The target was a VapC family toxin from Sphingomonadales, the toxin half of a type II toxin-antitoxin system; the chain shown may be one domain of it. VapC toxins are generally ribonucleases that are held in check by a partner antitoxin.

Target sequence: MIIIDTSTWVDHFRGIDTLLDSPPVQSVRRLLHPFVYGELLLSGLPKNSAVREILQDLQMAPIAEPSEVAAFIEWAGLAGTGVGYVDAHLLVSARMLENGRLLTQDRNLMAQAQRLDMAYQP

The binder was a nanobody, a single antibody domain that usually meets its target through three loops, CDR1, CDR2 and CDR3. Residues are numbered sequentially along each chain as shown, not by an antibody scheme.

Starting nanobody: QVQLVESGGGLVQAGGSLRLSCTASGRSFLLLDMAWFRQAPGKEREFLATVTANTGTTYYMDSVKGRFTISRDKGKNTVYLQMDSLKPEDTAVYYCTAGWSVDDPPEYWGQGTQVTVSS

In silico complex, binder last:
Amino acid sequence: MIIIDTSTWVDHFRGIDTLLDSPPVQSVRRLLHPFVYGELLLSGLPKNSAVREILQDLQMAPIAEPSEVAAFIEWAGLAGTGVGYVDAHLLVSARMLENGRLLTQDRNLMAQAQRLDMAYQP
Amino acid sequence: QVQLVESGGGLVQAGGSLRLSCTASGRSFLLLDMAWFRQAPGKEREFLATVTANTGTTYYMDSVKGRFTISRDKGKNTVYLQMDSLKPEDTAVYYCTAGWSVDDPPEYWGQGTQVTVSS
């Protein structure tokens, strides 16, 4: 199972790349994180009906409690790494899943996901 | 906060089998690596096996590999240790543990359950 970060969805919507259409990404179960969905709504979703249908059909990822995310931030040493609070939520939510991984193209988040053995690298 | 409760210890004949269970309280069970340790009389605590939080990957010390099997049921907040082909030297107190990584000292320990293997 994979969680896809906000910037990767935005790049897809804007046609910057075809990563989300690729066989490695299409062959795995993709979960929509509720905070990613909120950020996508705030960024303005395009009128592309295929993208909206993809989002509507996705299962939602679990949300960790703020105290669990805080403990993870401290244990994983995420302070000063350039990882944001929503990104930390994505990492913890992926860790809650069986074989959960994070798909991201953000360099800071990718570095931390790789270090924590949580990166999805198609 | 996590509380760990072991069960299933007891007396068993050499060559026999035993299944230990460890039930975790609290939500942190989903986020933590789980492991089993043991301490024989007069010896230091010995790591035996672990199962990772997100991937479910298992690791075993050579002394128990092939005889012991760790497994995890996230739905029941439970980790198991199936012990087969038991030997007198397996006699120890067995502890369930939880932590962010097997490479770190465990953050949480159960009270332990006694396993005694007789000749």

Every structure and every binding effect described here was calculated; none was measured at the bench. For the starting design, the model found no placement on the toxin that could be trusted, so its contacts could not be described residue by residue. It served as the first working design. Each later design was built on the working design of the moment and compared with it, and replaced it only if predicted to bind better.

**Design 1: L31D**

From what the model says, L31D likely diminished binding. Position 31 lies in CDR1 of the nanobody, and the mutation exchanged a greasy leucine for a shorter, negatively charged aspartate. Neither version was placed reliably, so no contact can be blamed. One plausible inference is that a charge was unwelcome where a nonpolar side chain had been. Leu31 was kept, and the working design did not change.

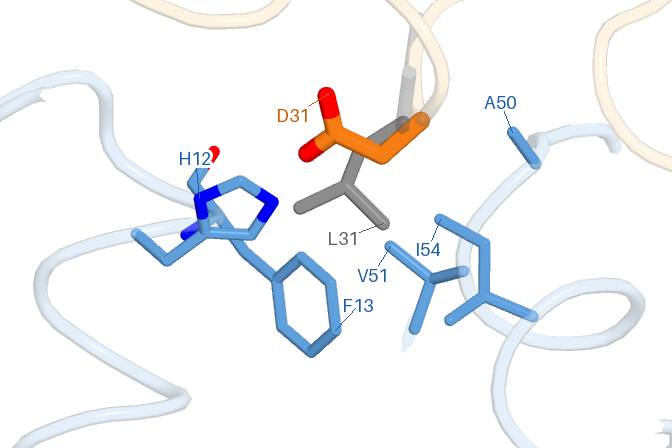
L31D in the nanobody, with the old side chain in gray, the new one in orange and the toxin's His12, Phe13, Ala50, Val51 and Ile54 in blue; the old binder is laid onto the new pose. Dashes in these pictures mark polar contacts in a single prediction; the discussion ignores those that don't recur across predictions.

**Design 2: T55S**

Predicted consequence of T55S: essentially preserved binding. Residue 55 sits in CDR2, and the mutation removed one methyl group while keeping the hydroxyl. No dependable contacts were available before or after. So small a change in size, with polarity retained, may simply have been too mild to matter. With no predicted gain, Thr55 stayed in the working design.

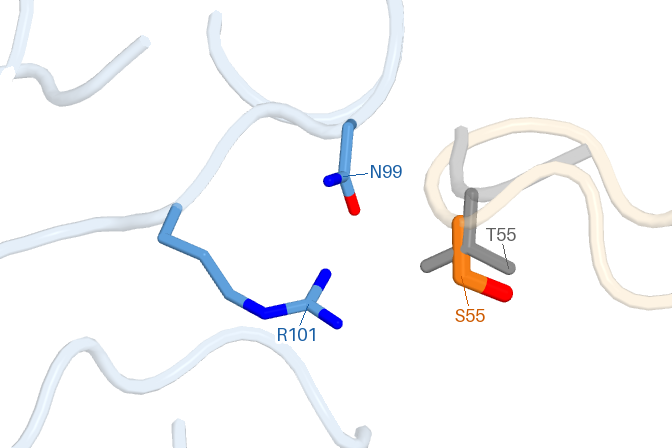
T55S in CDR2, shown with Asn99 and Arg101 of the toxin.

**Design 3: N54S/D104E**

N54S/D104E likely disfavored complex formation, according to the model. The first mutation shortened a polar CDR2 side chain and replaced its amide with a hydroxyl. The second lengthened an acidic CDR3 side chain without altering its charge. Both are conservative on paper, and without a trustworthy placement the contacts could not show which one did the harm, or whether both did. The working design kept Asn54 and Asp104.

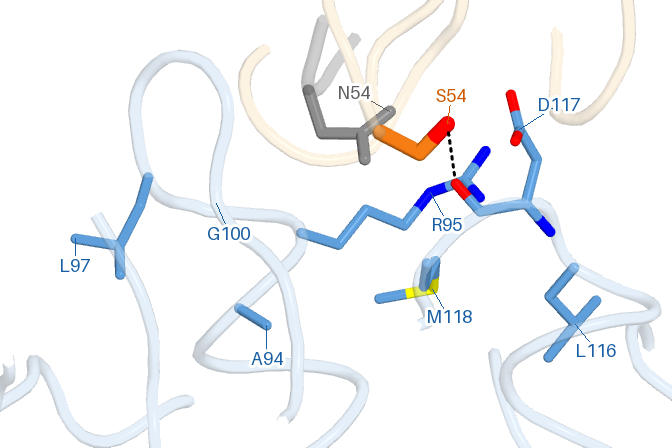
N54S in CDR2, shown with Ala94, Arg95, Leu97, Gly100, Leu116, Asp117 and Met118 of the toxin.

**Design 4: D33S**

From what the model says, D33S likely had almost no effect on binding. This CDR1 mutation replaced a negatively charged side chain with a small, neutral, polar one. Losing a full charge can be costly when that charge is paired with an opposite one, but no reliable pairing was visible here in either version, and the contacts offer no explanation. Asp33 remained in the working design.

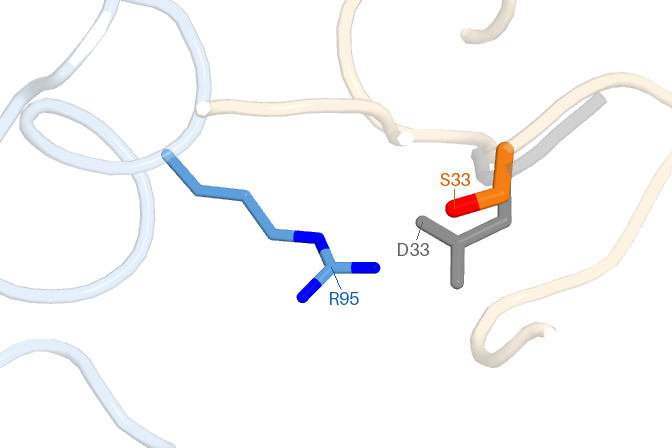
D33S in CDR1, shown with Arg95 of the toxin.

**Design 5: S28H**

Predicted consequence of S28H: strengthened binding. The mutation put a larger, ring-bearing side chain near the start of CDR1, in place of a small serine. Ser28 had no dependable contact to report, whereas His28 was modelled just within reach of the toxin's Glu68. The touch was light, but histidine is polar and can carry a positive charge, which would suit an acidic neighbor. That is an inference, and a modest contact may not account for the whole gain. S28H was carried forward into the working design.

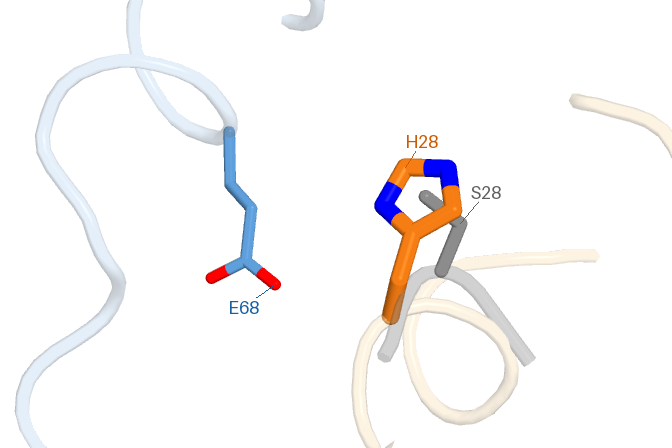
S28H in CDR1, shown with Glu68 of the toxin.

**Design 6: N54Y/S101I**

N54Y/S101I likely disfavored complex formation, and by a large margin in the model. In the working design, the side chain of Asn54 in CDR2 hydrogen-bonded to the toxin's backbone at Leu116 and Asp117, while Ser101 in CDR3 lightly touched Trp75. With tyrosine and isoleucine in their places, the model no longer gave a reliable placement. Tyrosine is much bulkier than asparagine and has no amide, so it may have been unable to fill the same polar role. Because the two mutations were made together, their shares of the loss cannot be separated. Both were dropped.

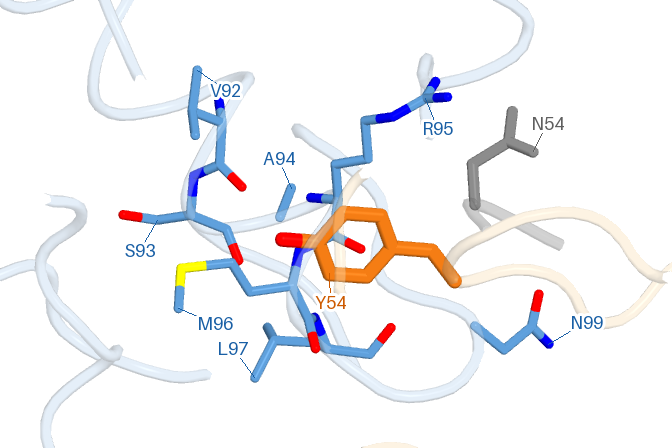
N54Y in CDR2, laid onto the earlier design's pose, with Val92, Ser93, Ala94, Arg95, Met96, Leu97 and Asn99 of the toxin.

**Design 7: L31M**

From what the model says, L31M likely enhanced binding, and strongly. Leu31 had packed against Glu68, Val92, Arg95 and Met96 of the toxin, and its backbone had hydrogen-bonded to Arg95. Met31 kept that backbone bond and the packing on Glu68, Val92 and Met96, though not the packing on Arg95. Elsewhere, Ser101 of the nanobody now packed more firmly on Trp75. Methionine is nonpolar like leucine but longer and more flexible, which may have let it fit this surface better. The direct contacts barely changed, however, and do not fully explain so large a predicted gain. L31M joined S28H in the working design.

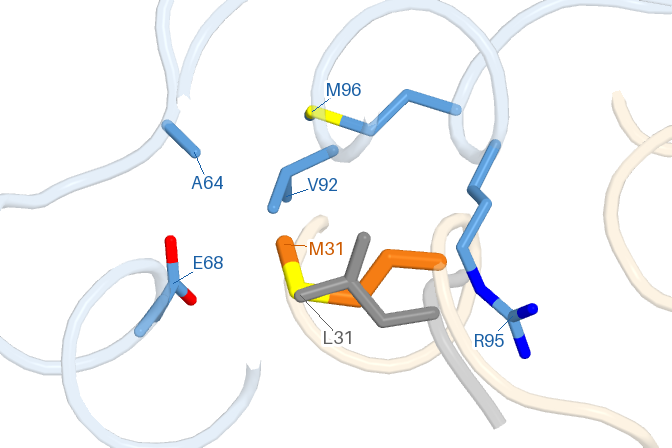
L31M in CDR1, shown with Ala64, Glu68, Val92, Arg95 and Met96 of the toxin.

**Design 8: L30I**

Predicted consequence of L30I: greatly weakened binding. Leucine and isoleucine have the same atoms in a different arrangement, and both packed on the toxin's Met96. The differences lay around them: Arg27 lost its packing on Met96 and Ala53 lost its packing on Arg95, while Met31 gained packing on Arg95. The change of side-chain shape may have disturbed how the neighboring residues settled, since the contact at position 30 itself survived. Leu30 was retained.

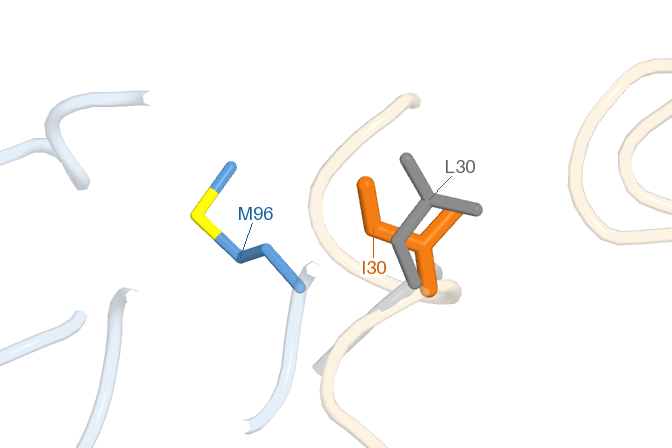
L30I in CDR1, shown with Met96 of the toxin.

**Design 9: W100V**

W100V likely disfavored complex formation, with a large predicted loss. Trp100, in CDR3, had packed on Ala71, Phe72, Trp75 and Arg95 of the toxin, and its backbone had hydrogen-bonded to Arg95. With valine there, no reliable placement was found. Valine is nonpolar too, but far smaller, so it probably could not cover the same greasy and aromatic surface. Trp100 stayed in the working design.

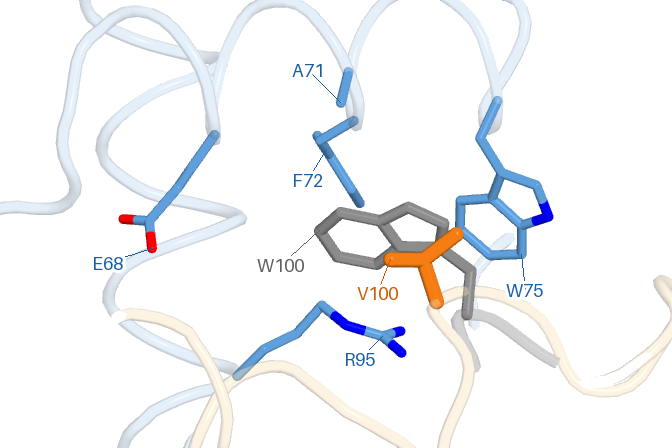
W100V in CDR3, laid onto the earlier design's pose, with Glu68, Ala71, Phe72, Trp75 and Arg95 of the toxin.

**Design 10: W100Y/S101G**

From what the model says, W100Y/S101G likely diminished binding severely. The first mutation kept an aromatic ring but a smaller one; the second stripped the neighboring serine, which had packed on the toxin's Trp75, of its side chain. Again the model lost its reliable placement. The outcome fits the idea that tryptophan's size matters at position 100, beyond aromaticity alone, but S101G may have contributed and this pair cannot settle the point. Neither mutation was kept.

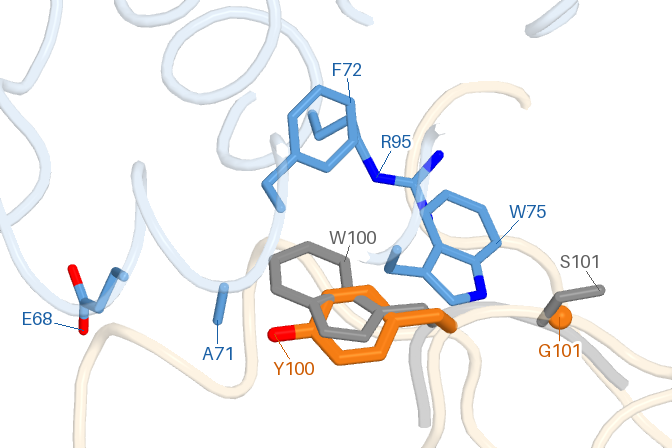
W100Y and S101G in CDR3, shown with Glu68, Ala71, Phe72, Trp75 and Arg95 of the toxin.

**Design 11: A53G**

Predicted consequence of A53G: greatly weakened binding. The mutation removed a single methyl group from CDR2. That methyl belonged to a residue packed on Arg95 of the toxin, and with glycine the placement was no longer reliable. Glycine offers no side chain to pack and also makes a loop more flexible, and either property could have contributed. Ala53 was kept.

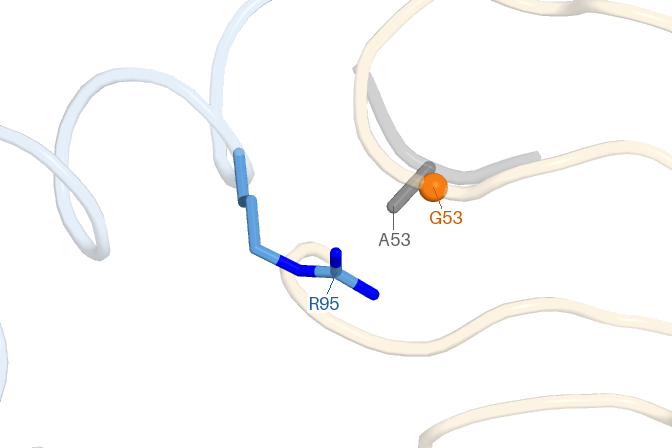
A53G in CDR2, shown with Arg95 of the toxin.

**Design 12: T55M/E107L**

T55M/E107L likely favored complex formation. Thr55 in CDR2 had only grazed Asn99, Arg101 and Asp117 of the toxin, whereas Met55 packed on Arg101. Position 107, in CDR3, had no lasting contact with the toxin as either glutamate or leucine. The longer, nonpolar methionine may therefore have helped by adding contact area, but the two mutations were never tested apart, so the credit remains unassigned. Both entered the working design, alongside S28H and L31M.

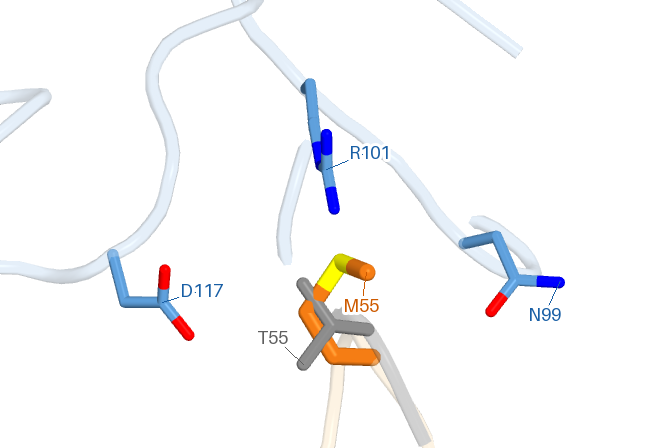
T55M in CDR2, shown with Asn99, Arg101 and Asp117 of the toxin.

**Design 13: H28L/M55L**

From what the model says, H28L/M55L likely diminished binding by a wide margin. His28 had both hydrogen-bonded to and packed on Glu68 of the toxin; Leu28 kept only the packing, since its side chain cannot hydrogen-bond. Leu55 still packed on Arg101, as Met55 had. Arg27 also lost its packing on Met96. The missing polar contact with Glu68 is a reasonable suspect, but the mutations came as a pair and the blame cannot be divided with certainty. His28 and Met55 were retained.

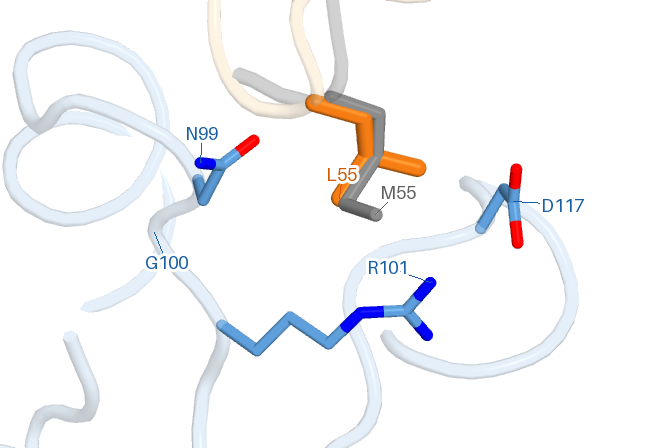
M55L in CDR2, shown with Asn99, Gly100, Arg101 and Asp117 of the toxin.

**Design 14: L30I/D33S**

Predicted consequence of L30I/D33S: greatly weakened binding. Ile30 still packed on Met96 of the toxin, as Leu30 had. Asp33 had formed a salt bridge with Arg95, which uncharged serine could not replace; Ser33 only brushed that arginine. Arg27 lost its packing on Met96, and His28 lost its hydrogen bond to Glu68. L30I alone had already been predicted to be very harmful, so the added cost of D33S is unclear. The working design was left as it was.

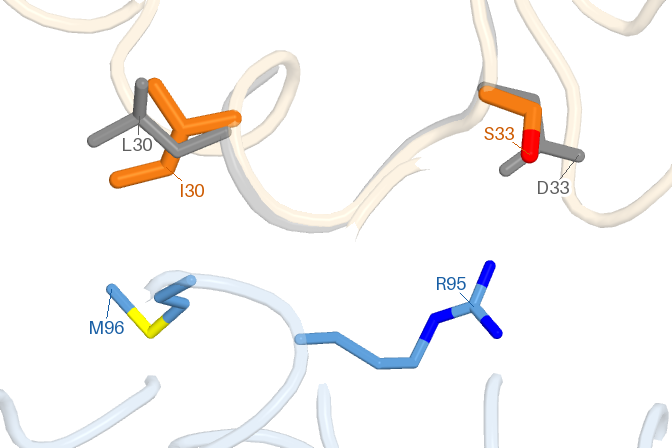
L30I and D33S in CDR1, shown with Arg95 and Met96 of the toxin.

**Design 15: H28S**

H28S likely disfavored complex formation. The mutation returned position 28 to its original serine, now in the setting of the later mutations. Ser28 still hydrogen-bonded to Glu68 of the toxin but lost the packing that His28 had provided. Serine's small size is the likely reason, which suggests that the hydrogen bond alone was not enough here. His28 was kept.

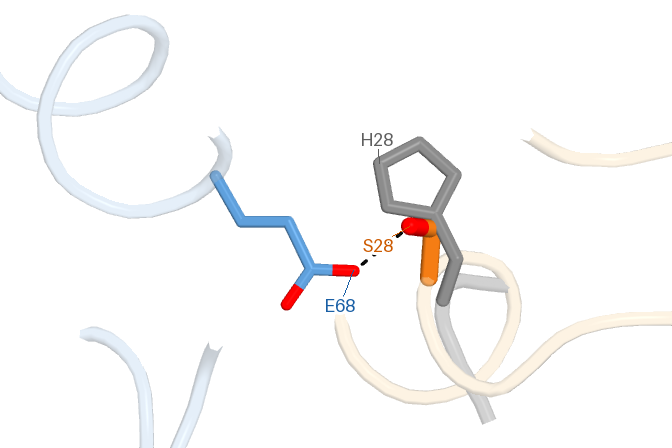
H28S in CDR1, shown with Glu68 of the toxin.

**The final design and what this target wants**

The best design overall was the one carrying S28H, L31M, T55M and E107L, predicted to bind far better than the starting nanobody and placed on the toxin with confidence.

Final nanobody: QVQLVESGGGLVQAGGSLRLSCTASGRHFLMLDMAWFRQAPGKEREFLATVTANMGTTYYMDSVKGRFTISRDKGKNTVYLQMDSLKPEDTAVYYCTAGWSVDDPPLYWGQGTQVTVSS

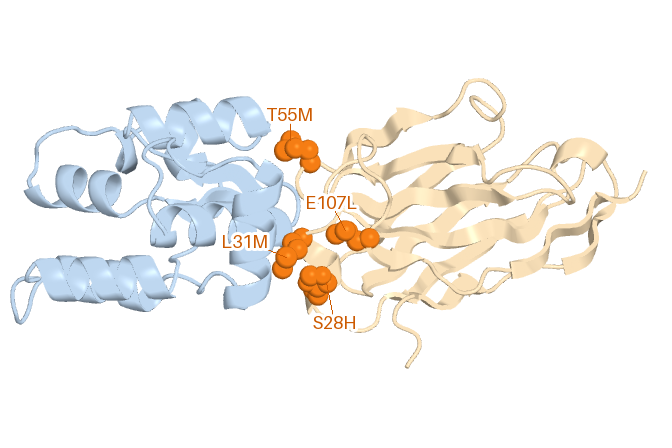
The whole final complex, with the toxin in pale blue, the nanobody in pale orange and the side chains that differ from the start as orange spheres.

The predictions favor a binder that grips the toxin's Glu68 to Trp75 helix and the stretch from Val92 to Arg101 with all three loops. In CDR3, position 100 calls for a large aromatic side chain against Ala71, Phe72, Trp75 and Arg95: valine was predicted to fail there, and tyrosine did no better when paired with S101G. Ser101 beside it packed on Trp75, though its importance was never isolated.

In CDR1, position 31 favors a long nonpolar side chain, with methionine ahead of leucine and aspartate a poor choice. Position 30 favors leucine; isoleucine was predicted to be costly even though it kept its contact. Position 28 favors histidine, which can both hydrogen-bond to and pack on Glu68. Asp33 is worth keeping for its salt bridge with Arg95, but the evidence is mixed: replacing it alone made little difference in the starting design, and its later loss came together with L30I.

In CDR2, Ala53 should keep its small methyl group against Arg95. Asn54 was modelled hydrogen-bonding to the toxin's backbone at Gly100 and Asp117, and both designs that replaced it were predicted to be worse, though each carried a second mutation. A long nonpolar residue at position 55 looks useful against Arg101, with the same caution about paired changes.

Above all, the predictions advise against shrinking the side chains that fill this surface, and against assuming that a similar-looking residue will serve equally well.